Q: The target is small ribosomal subunit protein uS5 from Trueperaceae, or possibly one domain of it, and the binder is an 88-residue minibinder.

Target: MAETDFEDKVIFIRRTAKTYQGGRRFRFGAMVAIGDRNGRVGIGLGKAKEVPLAVQKGQYVARRNLIEVPIEEPGTIPHEVLGQHGTSRVMLKPAGAGTGVIAGSVPRAIVELAGFRNLLTKELGSRNQTNVAYAVMDGLRQLKTFEEAKREREAAQ

Starting binder: EEEEMTEEEFLEQMDKMALFYVKKMEKKFGIDKEFFMKLFRKYFKKGNFEKFFEEMREKFGENDKLRKDVKYFMKVMILFEEQFKRER

This is the structural model for those sequences.
Amino acid sequence: MAETDFEDKVIFIRRTAKTYQGGRRFRFGAMVAIGDRNGRVGIGLGKAKEVPLAVQKGQYVARRNLIEVPIEEPGTIPHEVLGQHGTSRVMLKPAGAGTGVIAGSVPRAIVELAGFRNLLTKELGSRNQTNVAYAVMDGLRQLKTFEEAKREREAAQ
Amino acid sequence: EEEEMTEEEFLEQMDKMALFYVKKMEKKFGIDKEFFMKLFRKYFKKGNFEKFFEEMREKFGENDKLRKDVKYFMKVMILFEEQFKRER
Repeated sequence: MAETDFEDKVIFIRRTAKTYQGGRRFRFGAMVAIGDRNGRVGIGLGKAKEVPLAVQKGQYVARRNLIEVPIEEPGTIPHEVLGQHGTSRVMLKPAGAGTGVIAGSVPRAIVELAGFRNLLTKELGSRNQTNVAYAVMDGLRQLKTFEEAKREREAAQ
Repeated sequence: EEEEMTEEEFLEQMDKMALFYVKKMEKKFGIDKEFFMKLFRKYFKKGNFEKFFEEMREKFGENDKLRKDVKYFMKVMILFEEQFKRER
């Protein structure tokens, strides 16, 4: 795996509420996506007292949680899926050439780094950014190529 | 009830973030940390992102890897501003 094949993007930064040492202390969360735009993508949430450390932790987690996803012509998913995490749900639907990625900022960052060029997304339920990010990854993990789905049906008979 | 970040705390966090990234760029590329921080405070912290990038390019030239790291730094900093500076 070559480092030059992967791109990092910080999707969002949030301040967390935990302050424990007397006086004002900030803790930050950073959601990082990493992908090669060629079917590999991961996300990671890092938490730290300083933003760059939170980003660094998010990068580490994202790299350890990479998944492979099928990309079909014209740069879309092979079938519709519903991703879920907590009360967040994200529907992902195939789209034709010229549609582009129709998504809010969080799902867009993830699916574009994965390499999708045409995709419809819809956030259903909670729009909490962390849960939405995990819901997208849950949906992407469910994707199967036509040949994989056919093979699995035949094996189950 | 969460406490909002004061402007002073926000600006201090921006400096800490810049110092963290410039230390890495100094180790990787040998850039002048004090010069970087001078440009950052003079231009970037005042909202002039384009001038900051132009001055960085003029000083550090055609190093594509450095340019990419500077762009990544700027994206992270801009995102941080978007997330925290507009609380009113």

Where do they meet?

A: The target's site spans strands carrying V10, F12, I13, R14, R15 and F28, a loop with R24 and F26, and a helical stretch from V51 to Q59. The binder covers it with its N-terminal loop and helices 1 and 4. All structures and binding effects here are computed, not measured.

Q: The starting binder is the current lead. The first trial makes the swaps E3D, M17V and L79D. Binder E3 has a backbone hydrogen bond to target R15 and a salt bridge to R24; M17 touches target V51 and P52, and L79 covers target V10, F12 and I13. What is the expected outcome?

A: Binding is likely much impaired, and no reliable pose emerges. Placing aspartate's charge against a hydrophobic patch is a plausible cause, though the swaps cannot be separated.

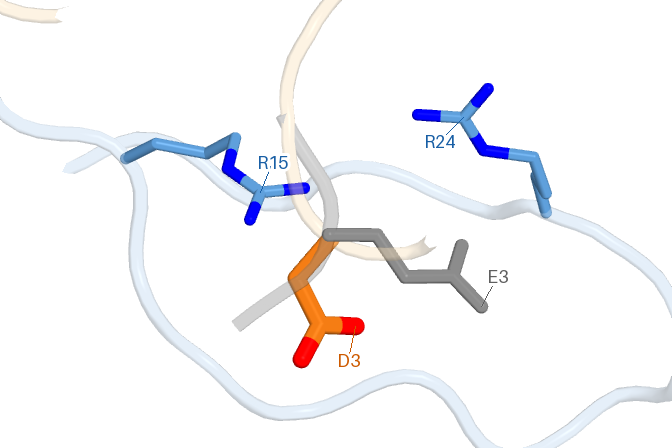
E3D is shown on the earlier design's pose, with the old side chain gray, the new one orange, and target R15 and R24 blue. Here and below, any dashes link polar atoms that lie close in one sampled model; the text counts only contacts that most of the models share.

Q: Next are V76I, L79M and F84W, all in helix 4. V76 grazes target V10 and I13, beside L79, while F84 rests against target I13, R14, R15 and F28. Tighter or looser?

A: Looser, by prediction, with the binder's placement uncertain. Longer or bulkier side chains may fit poorly against the strands.

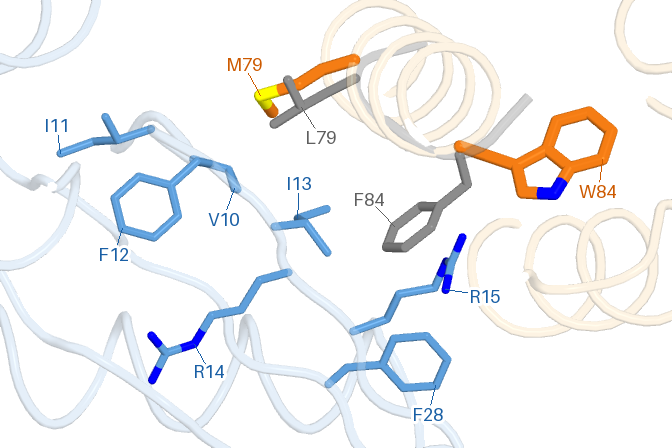
L79M and F84W are shown with target V10 through R15 and F28.

Q: How would M5V, E9D and Q13L change engagement? Loop residue M5 touches target F26 and F28. In helix 1, E9 pairs with target R24 and touches F26, and Q13 meets target F28.

A: They are predicted to weaken it greatly. There is no dependable pose, but the shorter valine and aspartate may struggle to reach the target's rings and arginine.

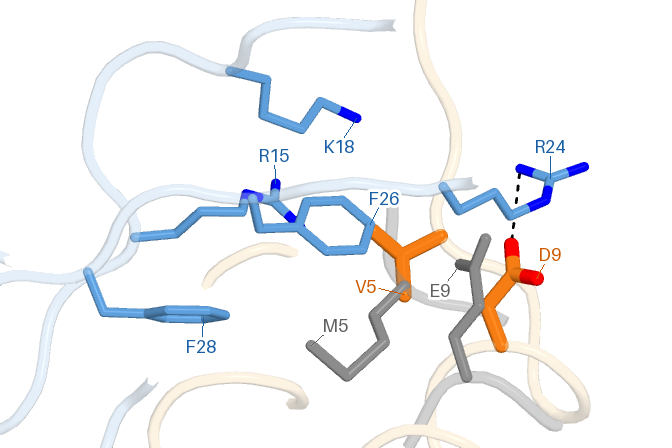
M5V and E9D are shown with target R24, F26 and F28.

Q: Take E3P, K16D and L79M. E3 holds target R15 and R24, L79 lies on the strands, and K16 in helix 1 has no steady partner. Is recognition aided or compromised?

A: It is expected to be badly compromised, and the placement is unresolved. Proline removes the charge that pairs with target R24 and restricts the backbone, which could contribute.

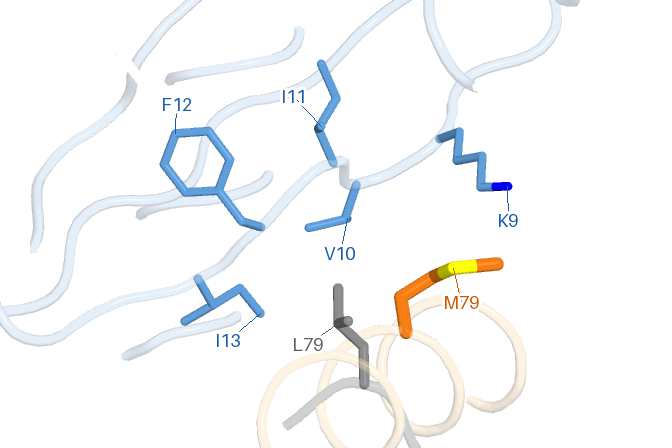
L79M is shown with target K9 through I13.

Q: In helix 4, Y72 touches target D8 and hydrogen-bonds to Q59, M74 has no lasting contact, and L79 covers target V10, F12 and I13. How do Y72F, M74L and L79A affect the favourability of binding?

A: It is predicted to be about the same, so the current lead stays. F72 contacts target D8, V10, V55 and Q59, A79 keeps target V10 and I13, and L74 remains unengaged. Binder K75 gains a salt bridge to target E7, and V76 meets target V55. These gains may offset the lost hydrogen bond and the smaller side chain at 79.

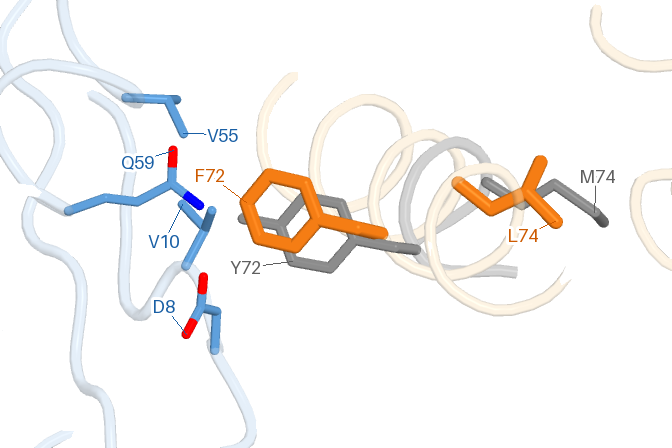
Y72F and M74L are shown with target D8, V10, V55 and Q59.

Q: What is expected of E4S, E9L and K24R? Binder E4 makes a backbone hydrogen bond to target R24, E9 forms a salt bridge with that arginine, and binder K24 brushes target Q56.

A: Binding is likely impaired. S4 only grazes target R15, L9 lies against target R15 and F28, and the new arginine still just brushes target Q56. Binder Q13 and K16 gain bonds to the target's V51 backbone and E50, respectively, but these apparently cannot replace two links to target R24 and some lost packing.

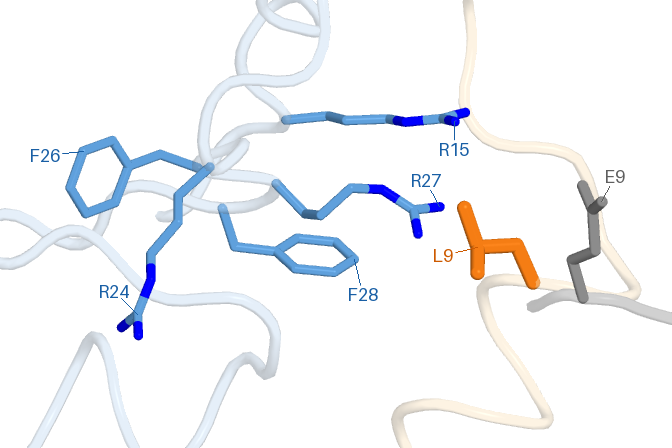
E9L is shown with target R15, R24, F26 and F28.

Q: Tighter or looser after E2L, E4Q and F84W? E2 skims target R15, T16 and A17, E4 bonds to target R24, and F84 sits on the strands.

A: Looser in the model, and the binder shifts. L2 settles against target R14, R15 and T16, but Q4 hardly reaches target R15, W84 has no stable contact, and E9 trades target R24 for R15. Both trials containing F84W fare worse, suggesting that tryptophan fits poorly, though neither isolates it.

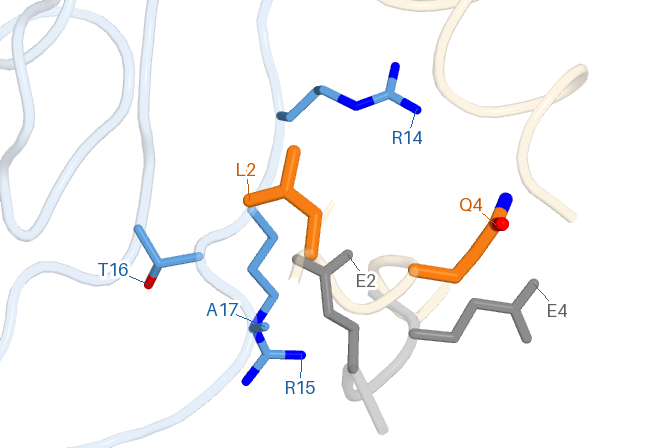
E2L and E4Q are shown with target R14 through A17, the old binder laid onto the new pose.

Q: How would Y72F, L79A and F80L change engagement? Y72 meets target D8 and Q59, L79 the strands, and F80 target I13, F28 and V51.

A: They are expected to weaken it, leaving no trustworthy pose. The first two swaps are tolerated alongside M74L, so suspicion falls on F80L. Leucine may be too small to bridge the target's strands and helix as the ring does.

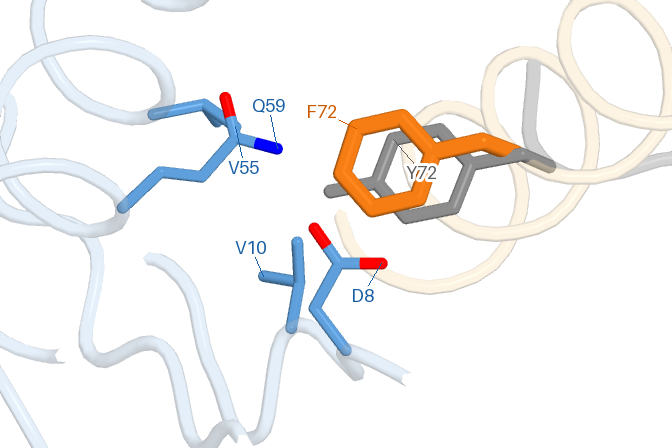
Y72F is shown with target D8, V10, V55 and Q59.

Q: Do F20L, Y72K and V76L help or compromise recognition? F20 in helix 1 lies on target P52 and L53, Y72 bonds to target Q59, and V76 lightly touches the strands.

A: Predicted recognition is severely compromised. Removing two aromatic rings may cost packing along the target's helix, but without a reliable pose that remains a guess.

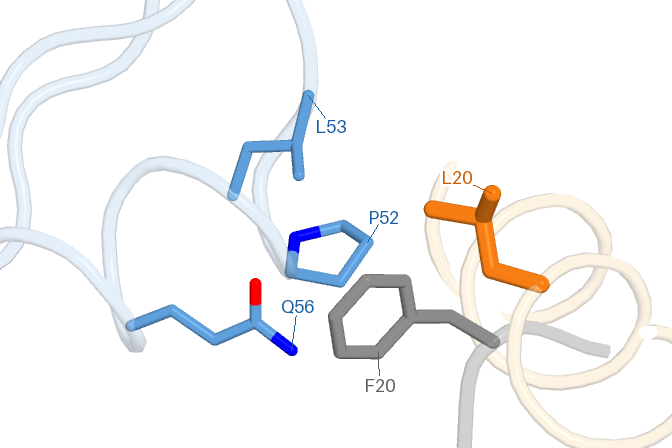
F20L is shown with target P52, L53 and Q56.

Q: What happens to the favourability of binding with Q13Y, V76I and L79Y? Q13 touches target F28, while V76 and L79 face target V10 and I13.

A: It goes down sharply in the prediction, with no clear placement. All three swaps add bulk, so crowding is a reasonable inference.

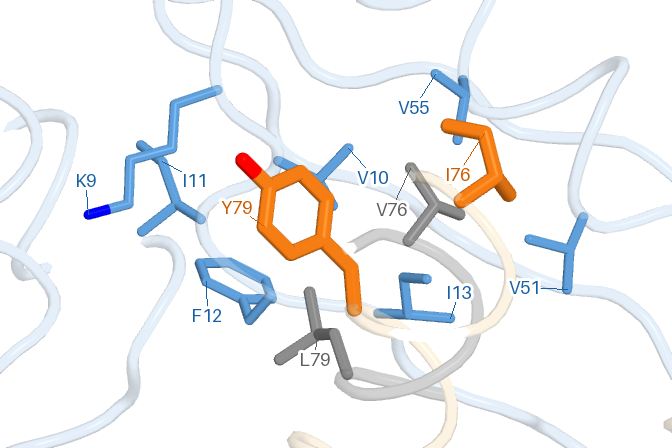
L79Y and V76I are shown with target K9 through I13, V51 and V55.

Q: What is the expected outcome of Y21Q, K24R and Q83I? In helix 1, Y21 rests on target P52 and K24 skims target Q56; in helix 4, Q83 contacts target I13.

A: Binding is likely much impaired. Glutamine may cover the target's proline less well than a ring does, but the pose is too uncertain to identify a cause.

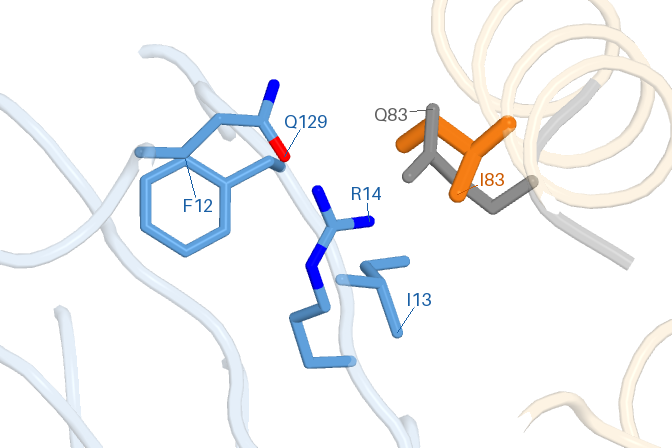
Q83I is shown with target F12, I13, R14 and Q129.

Q: Tighter or looser with E3L, F20H and Y21W? E3 pairs with target R24, and F20 and Y21 share target P52.

A: Far looser, as computed, and the geometry is unsettled. Leucine cannot form the salt bridge, and a more polar ring beside a larger one may disturb the hydrophobic fit.

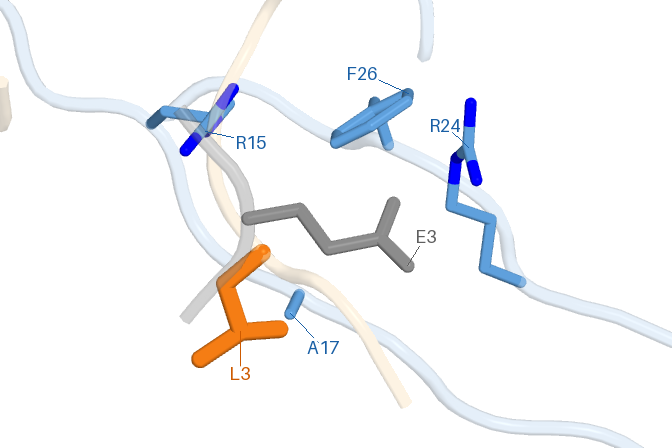
E3L is shown with target R15, A17, R24 and F26.

Q: How would E9K, Y72E and L79E alter engagement? E9 meets target R24 and F26, Y72 target D8 and Q59, and L79 target V10, F12 and I13.

A: They are predicted to weaken it, and the binder moves. E72 forms a salt bridge with target K9, but the binder's own K9 has no steady partner and E79 only grazes target Q129. Lysine is probably repelled by target R24, while glutamate seems ill suited to the hydrophobic patch.

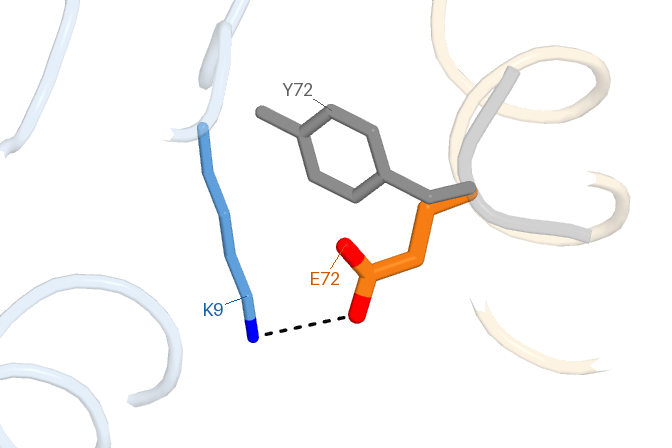
Y72E is shown with target K9, the old binder laid onto the new pose.

Q: Is recognition compromised or improved by E9D, Q13K and Y21F? These helix 1 positions touch target R24 and F26, F28, and P52, respectively.

A: It is expected to be compromised, with no firm pose to explain why. Aspartate keeps the charge but shortens the reach toward target R24, which may matter in both trials containing E9D.

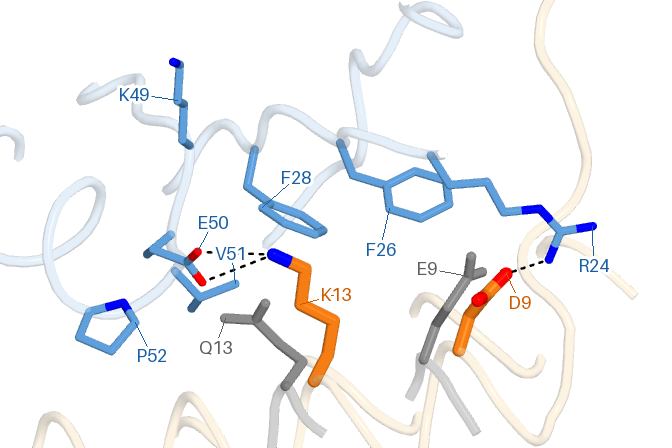
Q13K and E9D are shown with target R24, F26, F28 and K49 through P52.

Q: How do E4D, E9T and Y21E affect the favourability of binding? E4 and E9 both hold target R24, and Y21 covers target P52.

A: It goes down in the model, and the pose shifts. D4 and E21 merely brush target R15 and V10, respectively, and T9 has no lasting contact. Binder Q13 and K16 again pick up target V51 and E50, which seems insufficient to replace the grip on the target's loop.

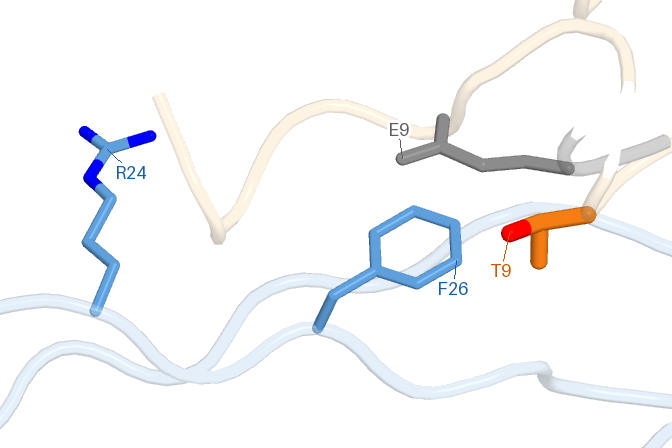
E9T is shown with target R24 and F26.

Q: What is expected of Y72F, Q83E and R88Q? Y72 touches target D8 and bonds to Q59, Q83 contacts target I13, and the terminal R88 has no steady partner.

A: Binding is likely much improved, and this becomes the current lead. E83 keeps target I13 and adds packing and a salt bridge with R14, plus a hydrogen bond to the R15 backbone. F72 lies against target D8, V10 and V55, while Q88 stays unengaged. Binder Q13 loses target F28, and R86 meets target R14 despite their like charges. Since Y72F also appears in a neutral trial, E83 is the likeliest contributor, though it is not isolated.

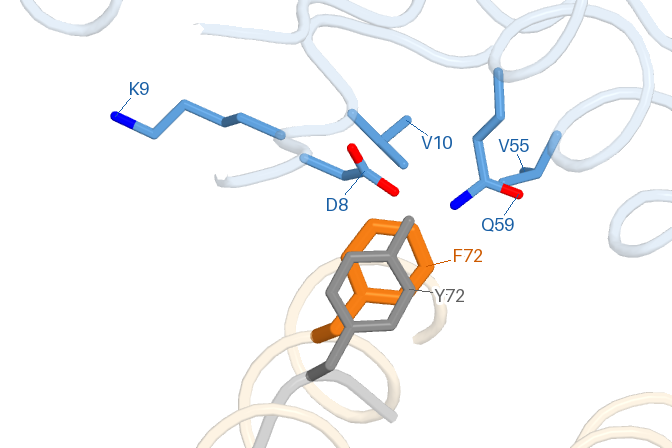
Y72F is shown with target D8, K9, V10, V55 and Q59.

Q: On that lead, tighter or looser after M17V, K75N and L79V? M17 touches target V51 and P52, K75 skims target V10, and L79 covers target V10, F12 and I13.

A: Tighter, by prediction, so these swaps are kept. Both valines retain their predecessors' partners, while N75 contacts target V10 and hydrogen-bonds to its backbone. Binder F72 also reaches target Q59. Compact side chains and the added bond may seat the binder more closely. M17V is tolerated here, which points toward L79D or E3D as the trouble in the first trial.

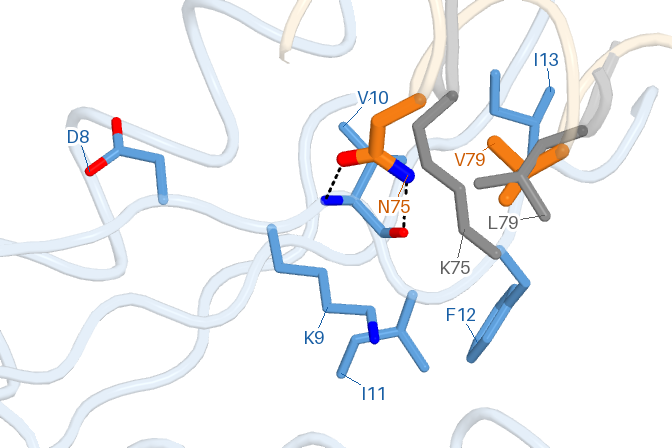
L79V and K75N are shown with target D8 through I13.

Q: Which design is best overall?

A: The one carrying M17V, Y72F, K75N, L79V, Q83E and R88Q. It is predicted to bind far better than the start, with a confidently modelled interface.

Final binder: EEEEMTEEEFLEQMDKVALFYVKKMEKKFGIDKEFFMKLFRKYFKKGNFEKFFEEMREKFGENDKLRKDVKFFMNVMIVFEEEFKREQ

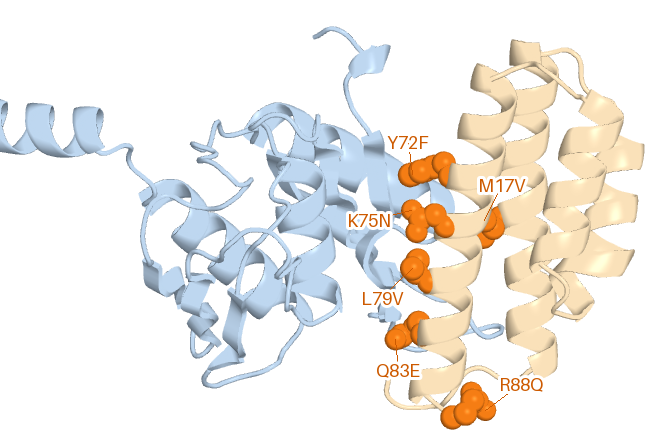
The final complex is shown with the target pale blue, the binder pale orange, and side chains that differ from the start as orange spheres.

Q: What does this target want from a binder?

A: The predictions favour a hydrophobic centre with polar anchors around it. Binder F72 and F80 bridge the target's strands and helix, V76 meets target V55, and compact V79 covers target V10, F12 and I13. Binder V17 and the rings of F20 and Y21 gather around target P52, while M5 lies on target F26 and F28.

Around that centre, they favour glutamates facing the target's arginines: binder E3 and E9 at R24, E83 at R14, and E87 at R15. Hydrogen bonds involving the backbone add further links, from binder E4, K68 and N75 to target R24, F6 and V10, respectively.

Because the swaps come in groups, the cautions are inferences. The predictions argue against charge or a large ring at binder position 79, tryptophan at 84, giving up the aromatic rings at 20, 21, 72 or 80, and shortening or replacing the glutamates that hold target R24.